# Shaping an antibody against phosphoribosyl-AMP cyclohydrolase

Our target is phosphoribosyl-AMP cyclohydrolase from Thiobacillus denitrificans, an enzyme of histidine biosynthesis. The site spans short helical stretches, strands and loops, and it mixes charged side chains, nonpolar patches and exposed backbone.

Here is the target: MSDWLDAVKWDAQGLVPAIAQDAASGEILMVAWMNREALEETARTGRGVYFSRSRHKLWRKGEESGHVQTVSEIRLDCDNDVILLKIEQLGGIACHTGRRSCFFHKLTTDDRGHADWVATEPVLKNPDEIYRR

And here is our starting binder, an antibody Fv: VH: EVQLVESGGGLVQPGRSLRLSCTASGFIFFFLTYSWVRQAPGKGLEWVAEIKGKSNNYHTEYAESVKGRFTISRDDSKSIVYLQMNSLRTEDTALYYCTRLLRYTYTAIGLRVTLFLVWGKGTTVTVSS VL: DIQMTQSPSSVSASVGDRVTITCRASQSNNSALNWYQQKPGKAPKLLIYANSLLVSGVPSRFSGSGSGTDFTLTISSLQPEDFASYFCQQDSGNGITFGGGTKVEME

The predicted pose of the binder on its target:
């Protein structure tokens, strides 16, 4: 067990949120969760490794699509409860929807002043082509 | 930004030795694998050697053409990778690139992927009388 | 002990031409194949990886195909910036090997 892993304030489920930021542009690409094992493997391998809450297992981002994330820096926030990964997303598509970033819904006001979430980013690659369904 | 800067190249006589250095800068984790790739003048690329990070006990591999003559090493505290080249031959004349190597398994097709992600500008080694 | 035979060694082409470059491995192995572009006086850069996956920012006129022992890089409509040398590469488990390279030059 590494002392640096103990510095992280893991939540009641042993998890911490992790932000993946493009190292070159500074764009936020996705947010996922890490457990202790995921963070250790990320540091050890230099690849983005997360914990899937829905599948209760490690998620080695990009193994299925071939588009892995390479990590150049790992940071812990001032309260020790959020991880920042500076990454390169191979293939340039971080989102399962085929978009560069998972943050593509923008709060937008229509002509009548009603607010809604509007998709604003292009689908760069059809998800069916990424995952070969 | 990650950068790799090579140094230590020069003109040497056959049979002599030379040590190349590669300084890594930017946001680099020292657990990563580094490699040397060379390119003879007007020729193609040739992988020379690699050194894995701490998690793999700094394991090294060499191309057959240099095995026994070249030694790759690293100093993680200084972020430097070295290539010690002994018993140099004229066929070792090349531009030597320092690179960052990535390996992973592409599970959907069941294949290994080995990539040279980051390249330095290279340092020239000339071996001649 | 796996060798990569890349062909042709050079090609003269004009802007707009379709260019096809092949790599053949001497035997099948568990490695995916990658393609690099190298402009004169510059280090190589990764263009296509894992047989057919494009690096972010690489134009769609580049495509990679093939499996097993036979692999192809295609430039569907050559542009002025595509005049360069191209190398295939894989890792057979006995060492990392590059193809001999293909120089694409202006006719």

I label antibody residues VH or VL and number them sequentially along each chain; residues without a chain label belong to the target. The structures and the binding outcomes are all computational predictions, not experimental measurements. We compare each variant with the baseline, the best design so far.

## Variant 1

We begin with VH Phe27→Tyr / VH Phe29→Arg / VH Tyr104→Asp. The two phenylalanines cover the target strand from Val71 to Ile74, while the tyrosine lies against Arg47 and Val68 and hydrogen-bonds to the Gly66 backbone.

If this variant is tested, it should come out far behind the baseline. The model finds no reliable binding arrangement. Trading two contacting rings for charges is a plausible cause, though we cannot separate the changes.

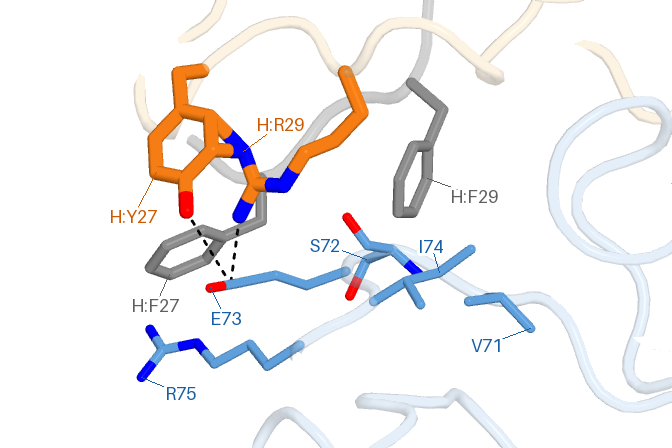
VH Phe29→Arg / VH Phe27→Tyr beside target Val71 to Arg75, with old side chains gray, new ones orange and target residues blue. These views use one predicted model apiece and draw its polar contacts as dashes; the discussion ignores those that don't recur across predictions.

## Variant 2

Next comes VH Ala108→Asn / VH Leu117→Tyr / VL Tyr49→Phe. The alanine touches target Glu64, and the leucine Thr70 and Leu90. VL Tyr49 also meets Leu90 and hydrogen-bonds to His67 and the Gly91 backbone.

Once these changes are introduced, the predicted interaction persists essentially unaltered, so we keep the baseline. VH Asn108 hydrogen-bonds to the Glu64 backbone and VH Tyr117 to Glu88, while VL Phe49 loses the tyrosine's bonds. Gains and losses may cancel.

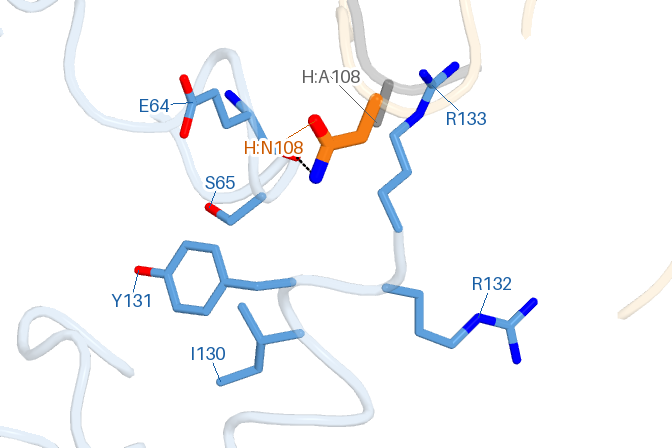
VH Ala108→Asn with target Glu64, Ser65, Arg132 and Arg133.

## Variant 3

Now consider VH Ser55→Glu / VL Leu53→Ile. The serine rests against target Arg44, and the leucine against Gly66 and His67.

Under this pair, predicted affinity moves downward. A glutamate near an arginine sounds attractive, but no dependable complex emerges, so we have no contacts to explain the loss.

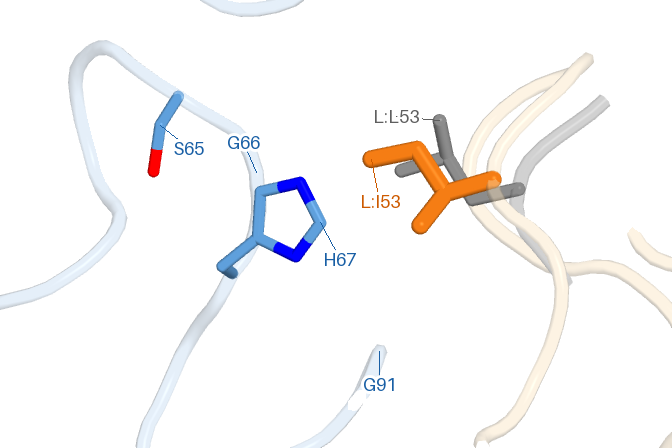
VL Leu53→Ile near target Ser65, Gly66, His67 and Gly91.

## Variant 4

Take VH Phe27→Tyr / VH Arg100→Tyr / VL Tyr49→His. The phenylalanine touches target Ser72, the arginine grazes Thr70 and Val71, and the tyrosine engages His67, Leu90 and Gly91.

Once these changes are made, the modeled interaction is severely undermined, and the antibody's placement becomes uncertain. Histidine may fall short of the tyrosine's partners, but either VH change could also be responsible.

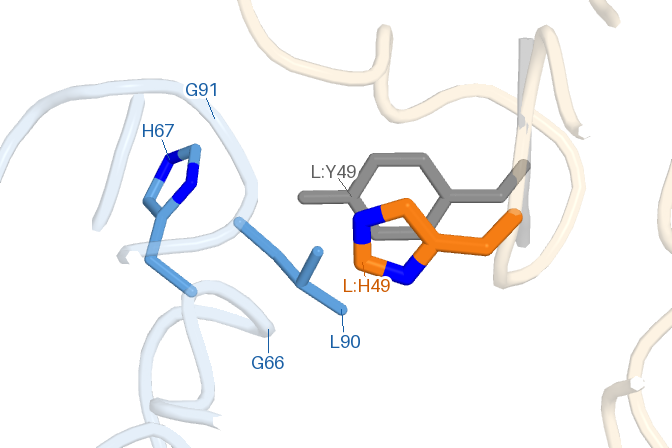
VL Tyr49→His among target Gly66, His67, Leu90 and Gly91.

## Variant 5

Here we have VH Tyr104→Phe / VL Ser52→Asp / VL Asn94→Gly. Only the tyrosine has steady target contacts, with Arg47, Val68 and the Gly66 backbone.

If tested, this variant should come out slightly ahead, and it becomes our baseline. VH Phe104 keeps Arg47 and Val68 without the hydrogen bond, which suggests the hydroxyl is dispensable. Elsewhere, VH Arg100 gains a bond to the Gly46 backbone. Neither new VL residue makes steady contact, though they could contribute indirectly.

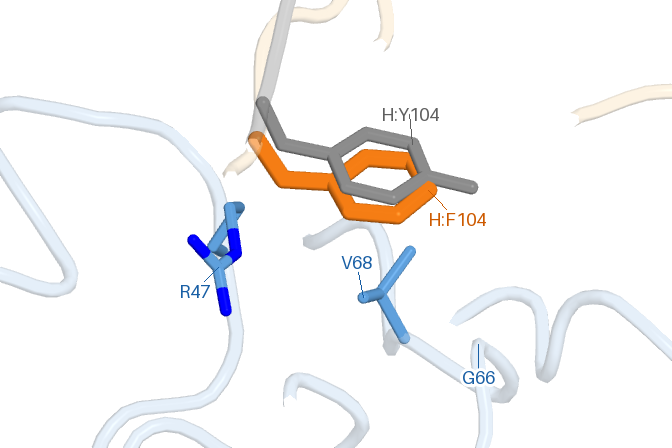
VH Tyr104→Phe with target Arg47, Gly66 and Val68.

## Variant 6

What about VH Phe104→Trp alone? The phenylalanine, in CDR-H3, sits against target Arg47 and Val68.

Once tryptophan is introduced, the predicted interaction weakens. It touches the same residues, so the contacts offer little explanation. Perhaps the larger ring fits this patch less comfortably.

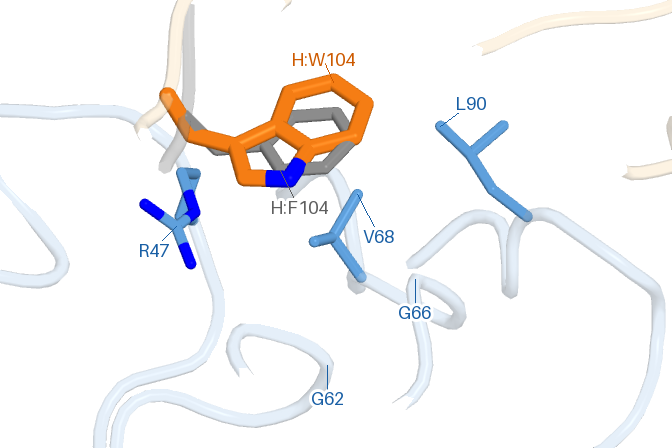
VH Phe104→Trp with target Arg47, Gly66, Val68 and Leu90.

## Variant 7

We turn to VH Thr105→Asp / VH Tyr106→Arg / VL Leu53→Ile. The threonine skims target Arg47 and Glu63. The tyrosine lies on Ser65 and Gly66, bonding to the Ser65 backbone, and the leucine touches Gly66.

Under these changes, expected affinity hardly moves, and the baseline stays. VH Arg106 reproduces the tyrosine's contacts, VL Ile53 keeps Gly66, and VH Asp105 remains peripheral. A long side chain that donates hydrogen bonds can apparently stand in for this tyrosine.

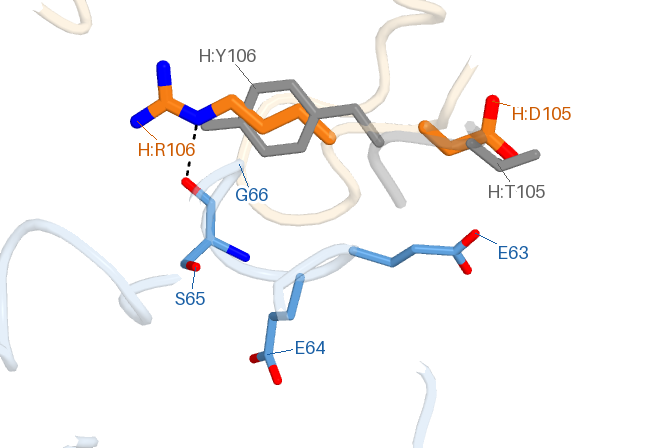
VH Tyr106→Arg / VH Thr105→Asp along target Glu63 to Gly66.

## Variant 8

Our next pair is VH Ile28→Leu / VH Thr105→Asp. The isoleucine contacts target Glu73 and Ile74, and the threonine only brushes Arg47 and Glu63.

Once both changes are made, the computed interaction is strengthened, and we carry them forward. Yet VH Leu28 has no steady contact in this model, and VH Asp105 puts a negative charge near Glu63. The contacts do not explain this gain.

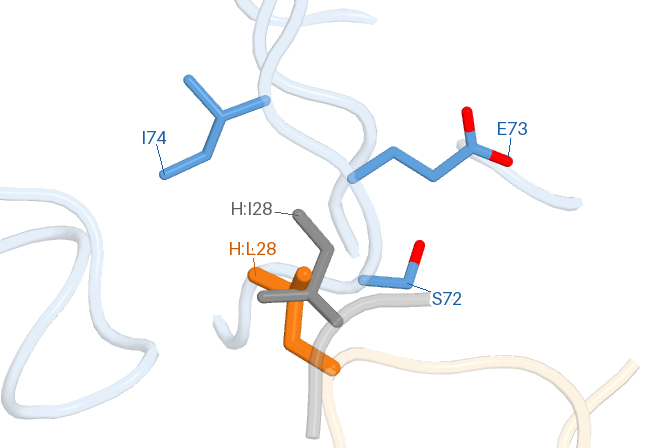
VH Ile28→Leu beside target Ser72, Glu73 and Ile74.

## Variant 9

Now we try VH Tyr106→Ile / VL Tyr49→Ile. Both tyrosines lie against the target and hydrogen-bond to its backbone, the first at Ser65 and the second at Gly66 and Leu90.

If this pair is tested, it should fall far behind the baseline. No trustworthy bound structure emerges. Isoleucine is shorter and its side chain cannot hydrogen-bond, so we may have removed two anchors together.

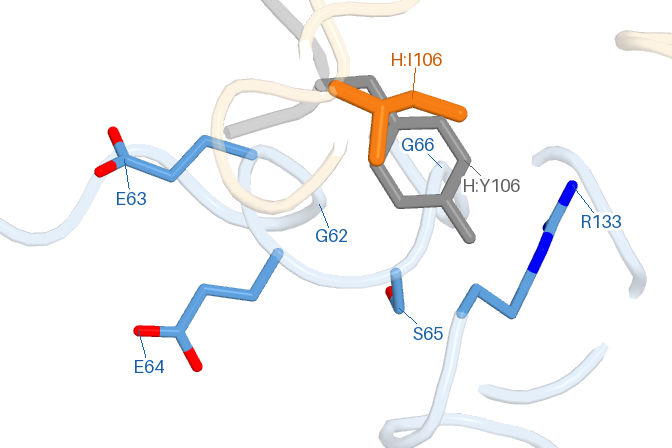
VH Tyr106→Ile with target Gly62 to Gly66 and Arg133.

## Variant 10

VL Leu54→Gln changes a CDR-L2 residue that only just reaches target Gly91.

With glutamine introduced, the predicted interaction persists much as before, and we keep leucine. A hydrogen bond to Gly91 appears, but it joins the two backbones, so the new side chain probably adds little.

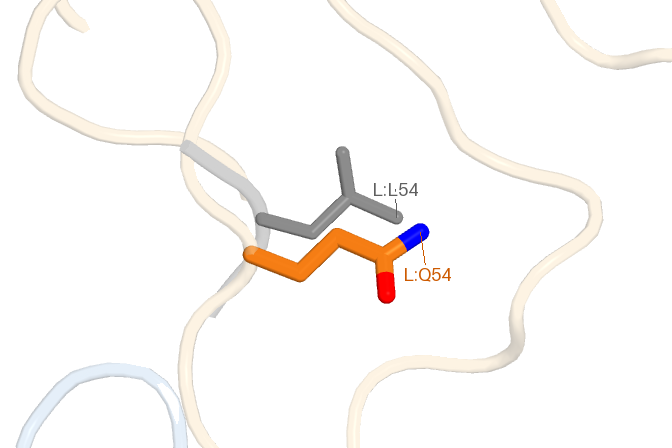
VL Leu54→Gln, with no target residue close enough to draw.

## Variant 11

Consider VH Phe31→Glu / VH Tyr106→Glu. The phenylalanine rests on target Ala43 and Arg44, and the tyrosine on Ser65 and Gly66.

Under this pair, modeled affinity moves downward. VH Glu106 forms a salt bridge with Arg132 and bonds to the backbone of Gly66 instead of Ser65, while VH Glu31 loses Ala43. The salt bridge may not repay the loss of two aromatic surfaces.

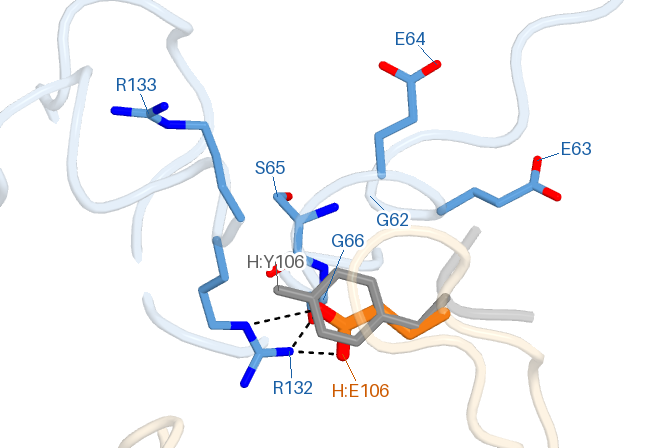
VH Tyr106→Glu with target Ser65, Gly66, Arg132 and Arg133.

## Variant 12

Next is VH Leu102→Phe, where the CDR-H3 leucine contacts target Arg47 and Thr70.

Once this change is made, the predicted interaction is slightly strengthened, giving us a new baseline. Phenylalanine keeps both partners and adds Val68. Here we can credit a single change, and the likely reason is that the ring covers more of the patch.

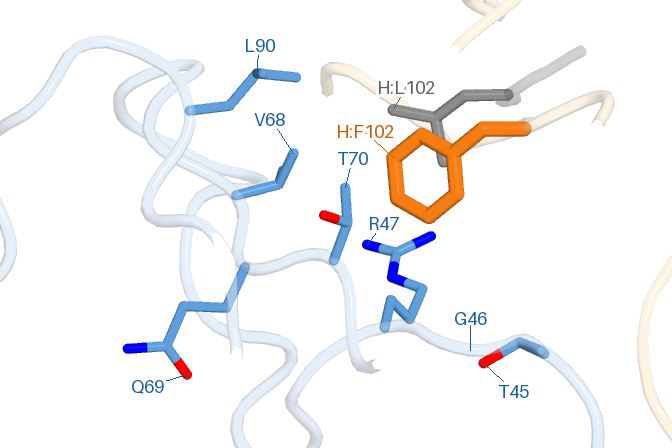
VH Leu102→Phe with target Arg47, Val68 and Thr70.

## Variant 13

VH Ile109→Arg alters a CDR-H3 residue with no lasting target contact.

If tested, it should come out about level with the baseline, so we leave it aside. The arginine reaches target Arg133, where repulsion between the positive charges may offset the added contact.

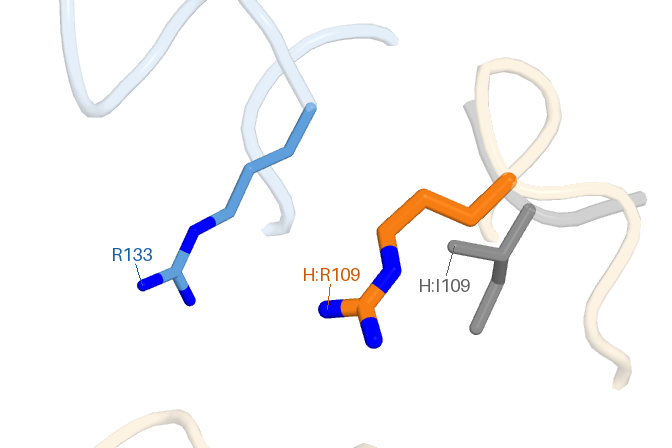
VH Ile109→Arg beside target Arg133.

## Variant 14

Now take VH Ala108→Gly / VH Ile109→Arg / VL Gly93→Lys. Of the old residues, only the alanine consistently touches the target, at Glu64.

Once these are introduced, the computed interaction remains about the same, and the baseline stands. VH Gly108 makes a backbone-to-backbone bond with Glu63, but VH Arg109 approaches positive Arg132, and VH Phe102 and VH Phe104 lose Arg47. These effects may balance.

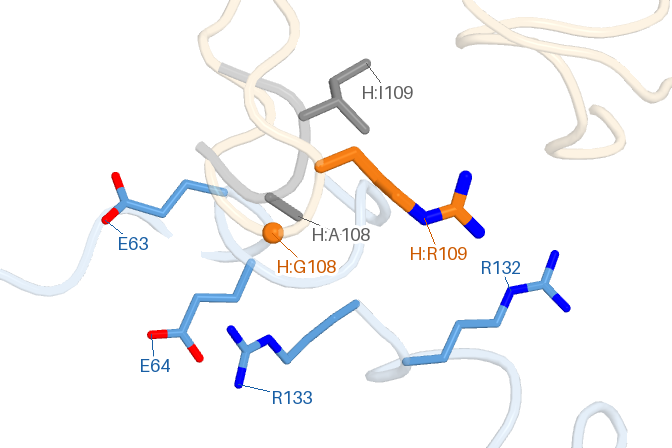
VH Ala108→Gly / VH Ile109→Arg with target Glu63, Glu64, Arg132 and Arg133.

## Variant 15

We move to VH Leu28→Pro / VL Leu33→Phe / VL Leu53→Ile. In the current baseline, VH Leu28 touches target Ile74, VL Leu33 has no steady partner, and VL Leu53 meets Gly66.

Under these changes, predicted affinity barely moves, and we adopt none of them. The proline contacts Ser72 and Glu73, the phenylalanine stays off the target, and the isoleucine keeps Gly66. This looks like an exchange of comparable contacts.

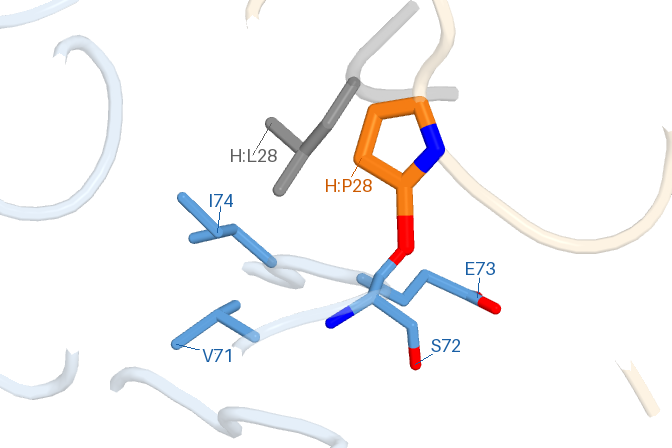
VH Leu28→Pro along target Val71 to Ile74.

## Variant 16

Here is VH Thr107→Val / VH Ala108→Gly / VL Leu53→Ile. The threonine bonds to the target's Glu63 backbone through both its backbone and its side chain. The alanine touches Glu64, and the leucine Gly66.

Once these changes are made, the modeled interaction is strengthened, and all three enter the baseline. VH Val107 and VH Gly108 each bond backbone to backbone with Glu63, the valine lies against Glu63 and Glu64, and VL Ile53 keeps Gly66. Glycine may let the loop settle more snugly. Both it and the isoleucine appeared in neutral variants, but with different companions, so we cannot credit valine alone.

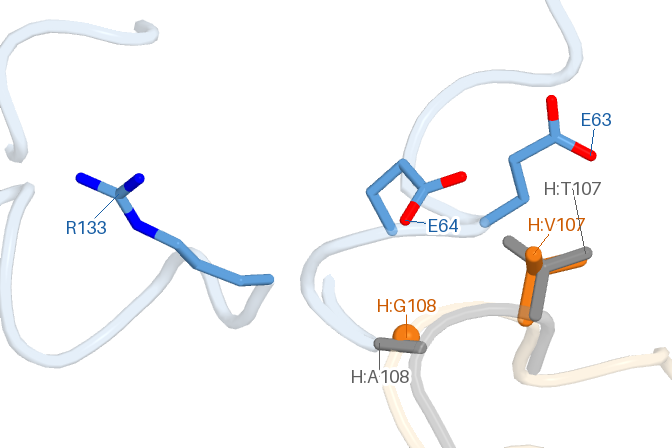
VH Thr107→Val / VH Ala108→Gly with target Glu63, Glu64 and Arg133.

## Variant 17

What about VH Val107→Lys / VL Ile53→Ser? The valine sits against target Glu63 and Glu64, and the isoleucine against Gly66.

If this pair is tested, it should land far behind the baseline. Lysine makes a salt bridge with Glu63 but loses Glu64, serine lets go of Gly66, and the antibody shifts on the target. Close nonpolar contact seems to matter more here than the added charge pair.

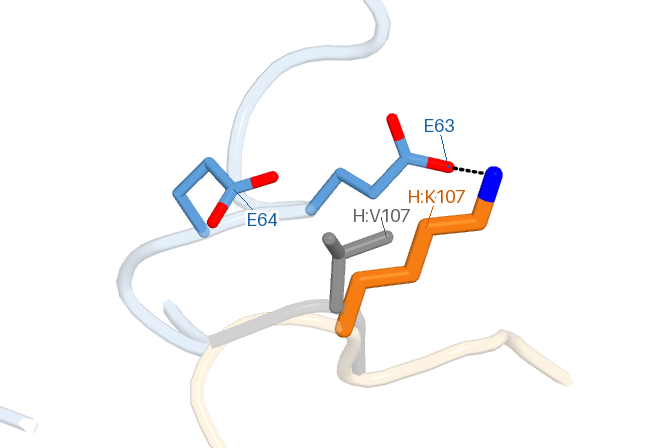
VH Val107→Lys beside target Glu63 and Glu64.

## Variant 18

Next we have VH Tyr106→Leu / VL Ile53→His. The tyrosine covers target Glu64 to Gly66 and bonds to the Ser65 backbone, while the isoleucine touches Gly66.

Once these are introduced, the expected interaction weakens. VH Leu106 only skims that stretch, although VL His53 picks up a bond to the Ser65 backbone. That bond probably cannot replace the tyrosine's broad contact.

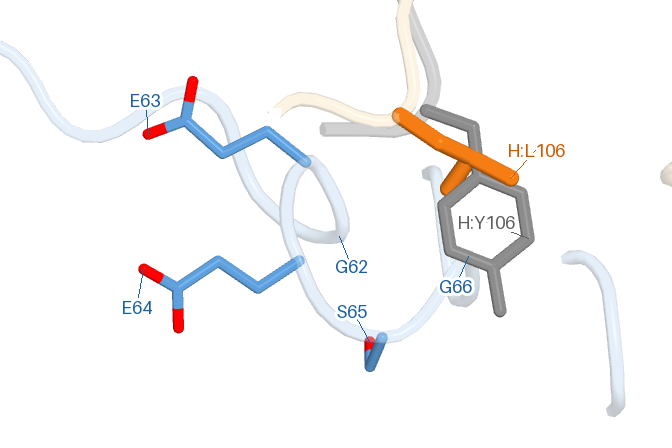
VH Tyr106→Leu along target Gly62 to Gly66.

## Variant 19

Consider VH Arg100→Ser / VL Val55→Asp. The arginine hydrogen-bonds to the target's Gly46 backbone, and the valine lightly brushes Glu88 and Gly91.

Under this pair, predicted affinity moves sharply downward. Serine makes no steady contact, and aspartate sits close to negative Glu88. The lost bond, the repulsion or both could account for the drop.

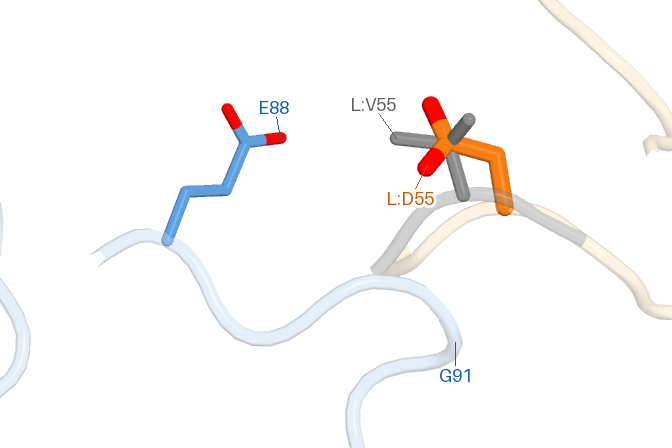
VL Val55→Asp near target Glu88 and Gly91.

## What this target wants

Our best design is variant 16: VH: EVQLVESGGGLVQPGRSLRLSCTASGFLFFFLTYSWVRQAPGKGLEWVAEIKGKSNNYHTEYAESVKGRFTISRDDSKSIVYLQMNSLRTEDTALYYCTRLFRFDYVGIGLRVTLFLVWGKGTTVTVSS VL: DIQMTQSPSSVSASVGDRVTITCRASQSNNSALNWYQQKPGKAPKLLIYANDILVSGVPSRFSGSGSGTDFTLTISSLQPEDFASYFCQQDSGGGITFGGGTKVEME

It carries VH Ile28→Leu / Leu102→Phe / Tyr104→Phe / Thr105→Asp / Thr107→Val / Ala108→Gly and VL Ser52→Asp / Leu53→Ile / Asn94→Gly. It is predicted to bind far better than the start, with moderate confidence in the modeled interface.

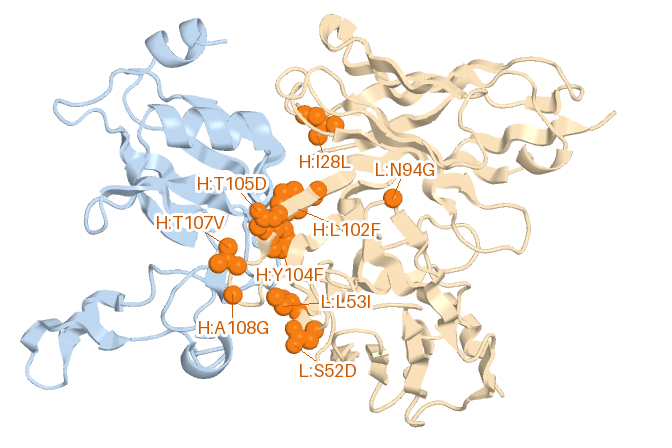
The final complex, with the target pale blue, the binder pale orange and side chains that differ from the start as orange spheres.

The predictions favor an interface built around CDR-H3. Phenylalanines at VH 102 and 104 suit the target's Arg47 and Val68 patch. VH 106 appears to need a long side chain that bonds to the Ser65 backbone, either tyrosine or arginine. Valine and glycine at VH 107 and 108 suit backbone pairing with Glu63.

Around that core, the predictions favor keeping VH Arg100 and VL Tyr49 for their bonds to target backbone, VH Phe31 against Ala43 and Arg44, and a nonpolar VL 53 against Gly66. That evidence comes from combined changes, so hold it loosely.

They argue against tryptophan at VH 104, aliphatic residues at VH 106 and acids in place of contacting rings, and perhaps against an acid near target Glu88. Although the site is rich in charges, the models give us no reason to sacrifice close fit and backbone hydrogen bonds for a salt bridge.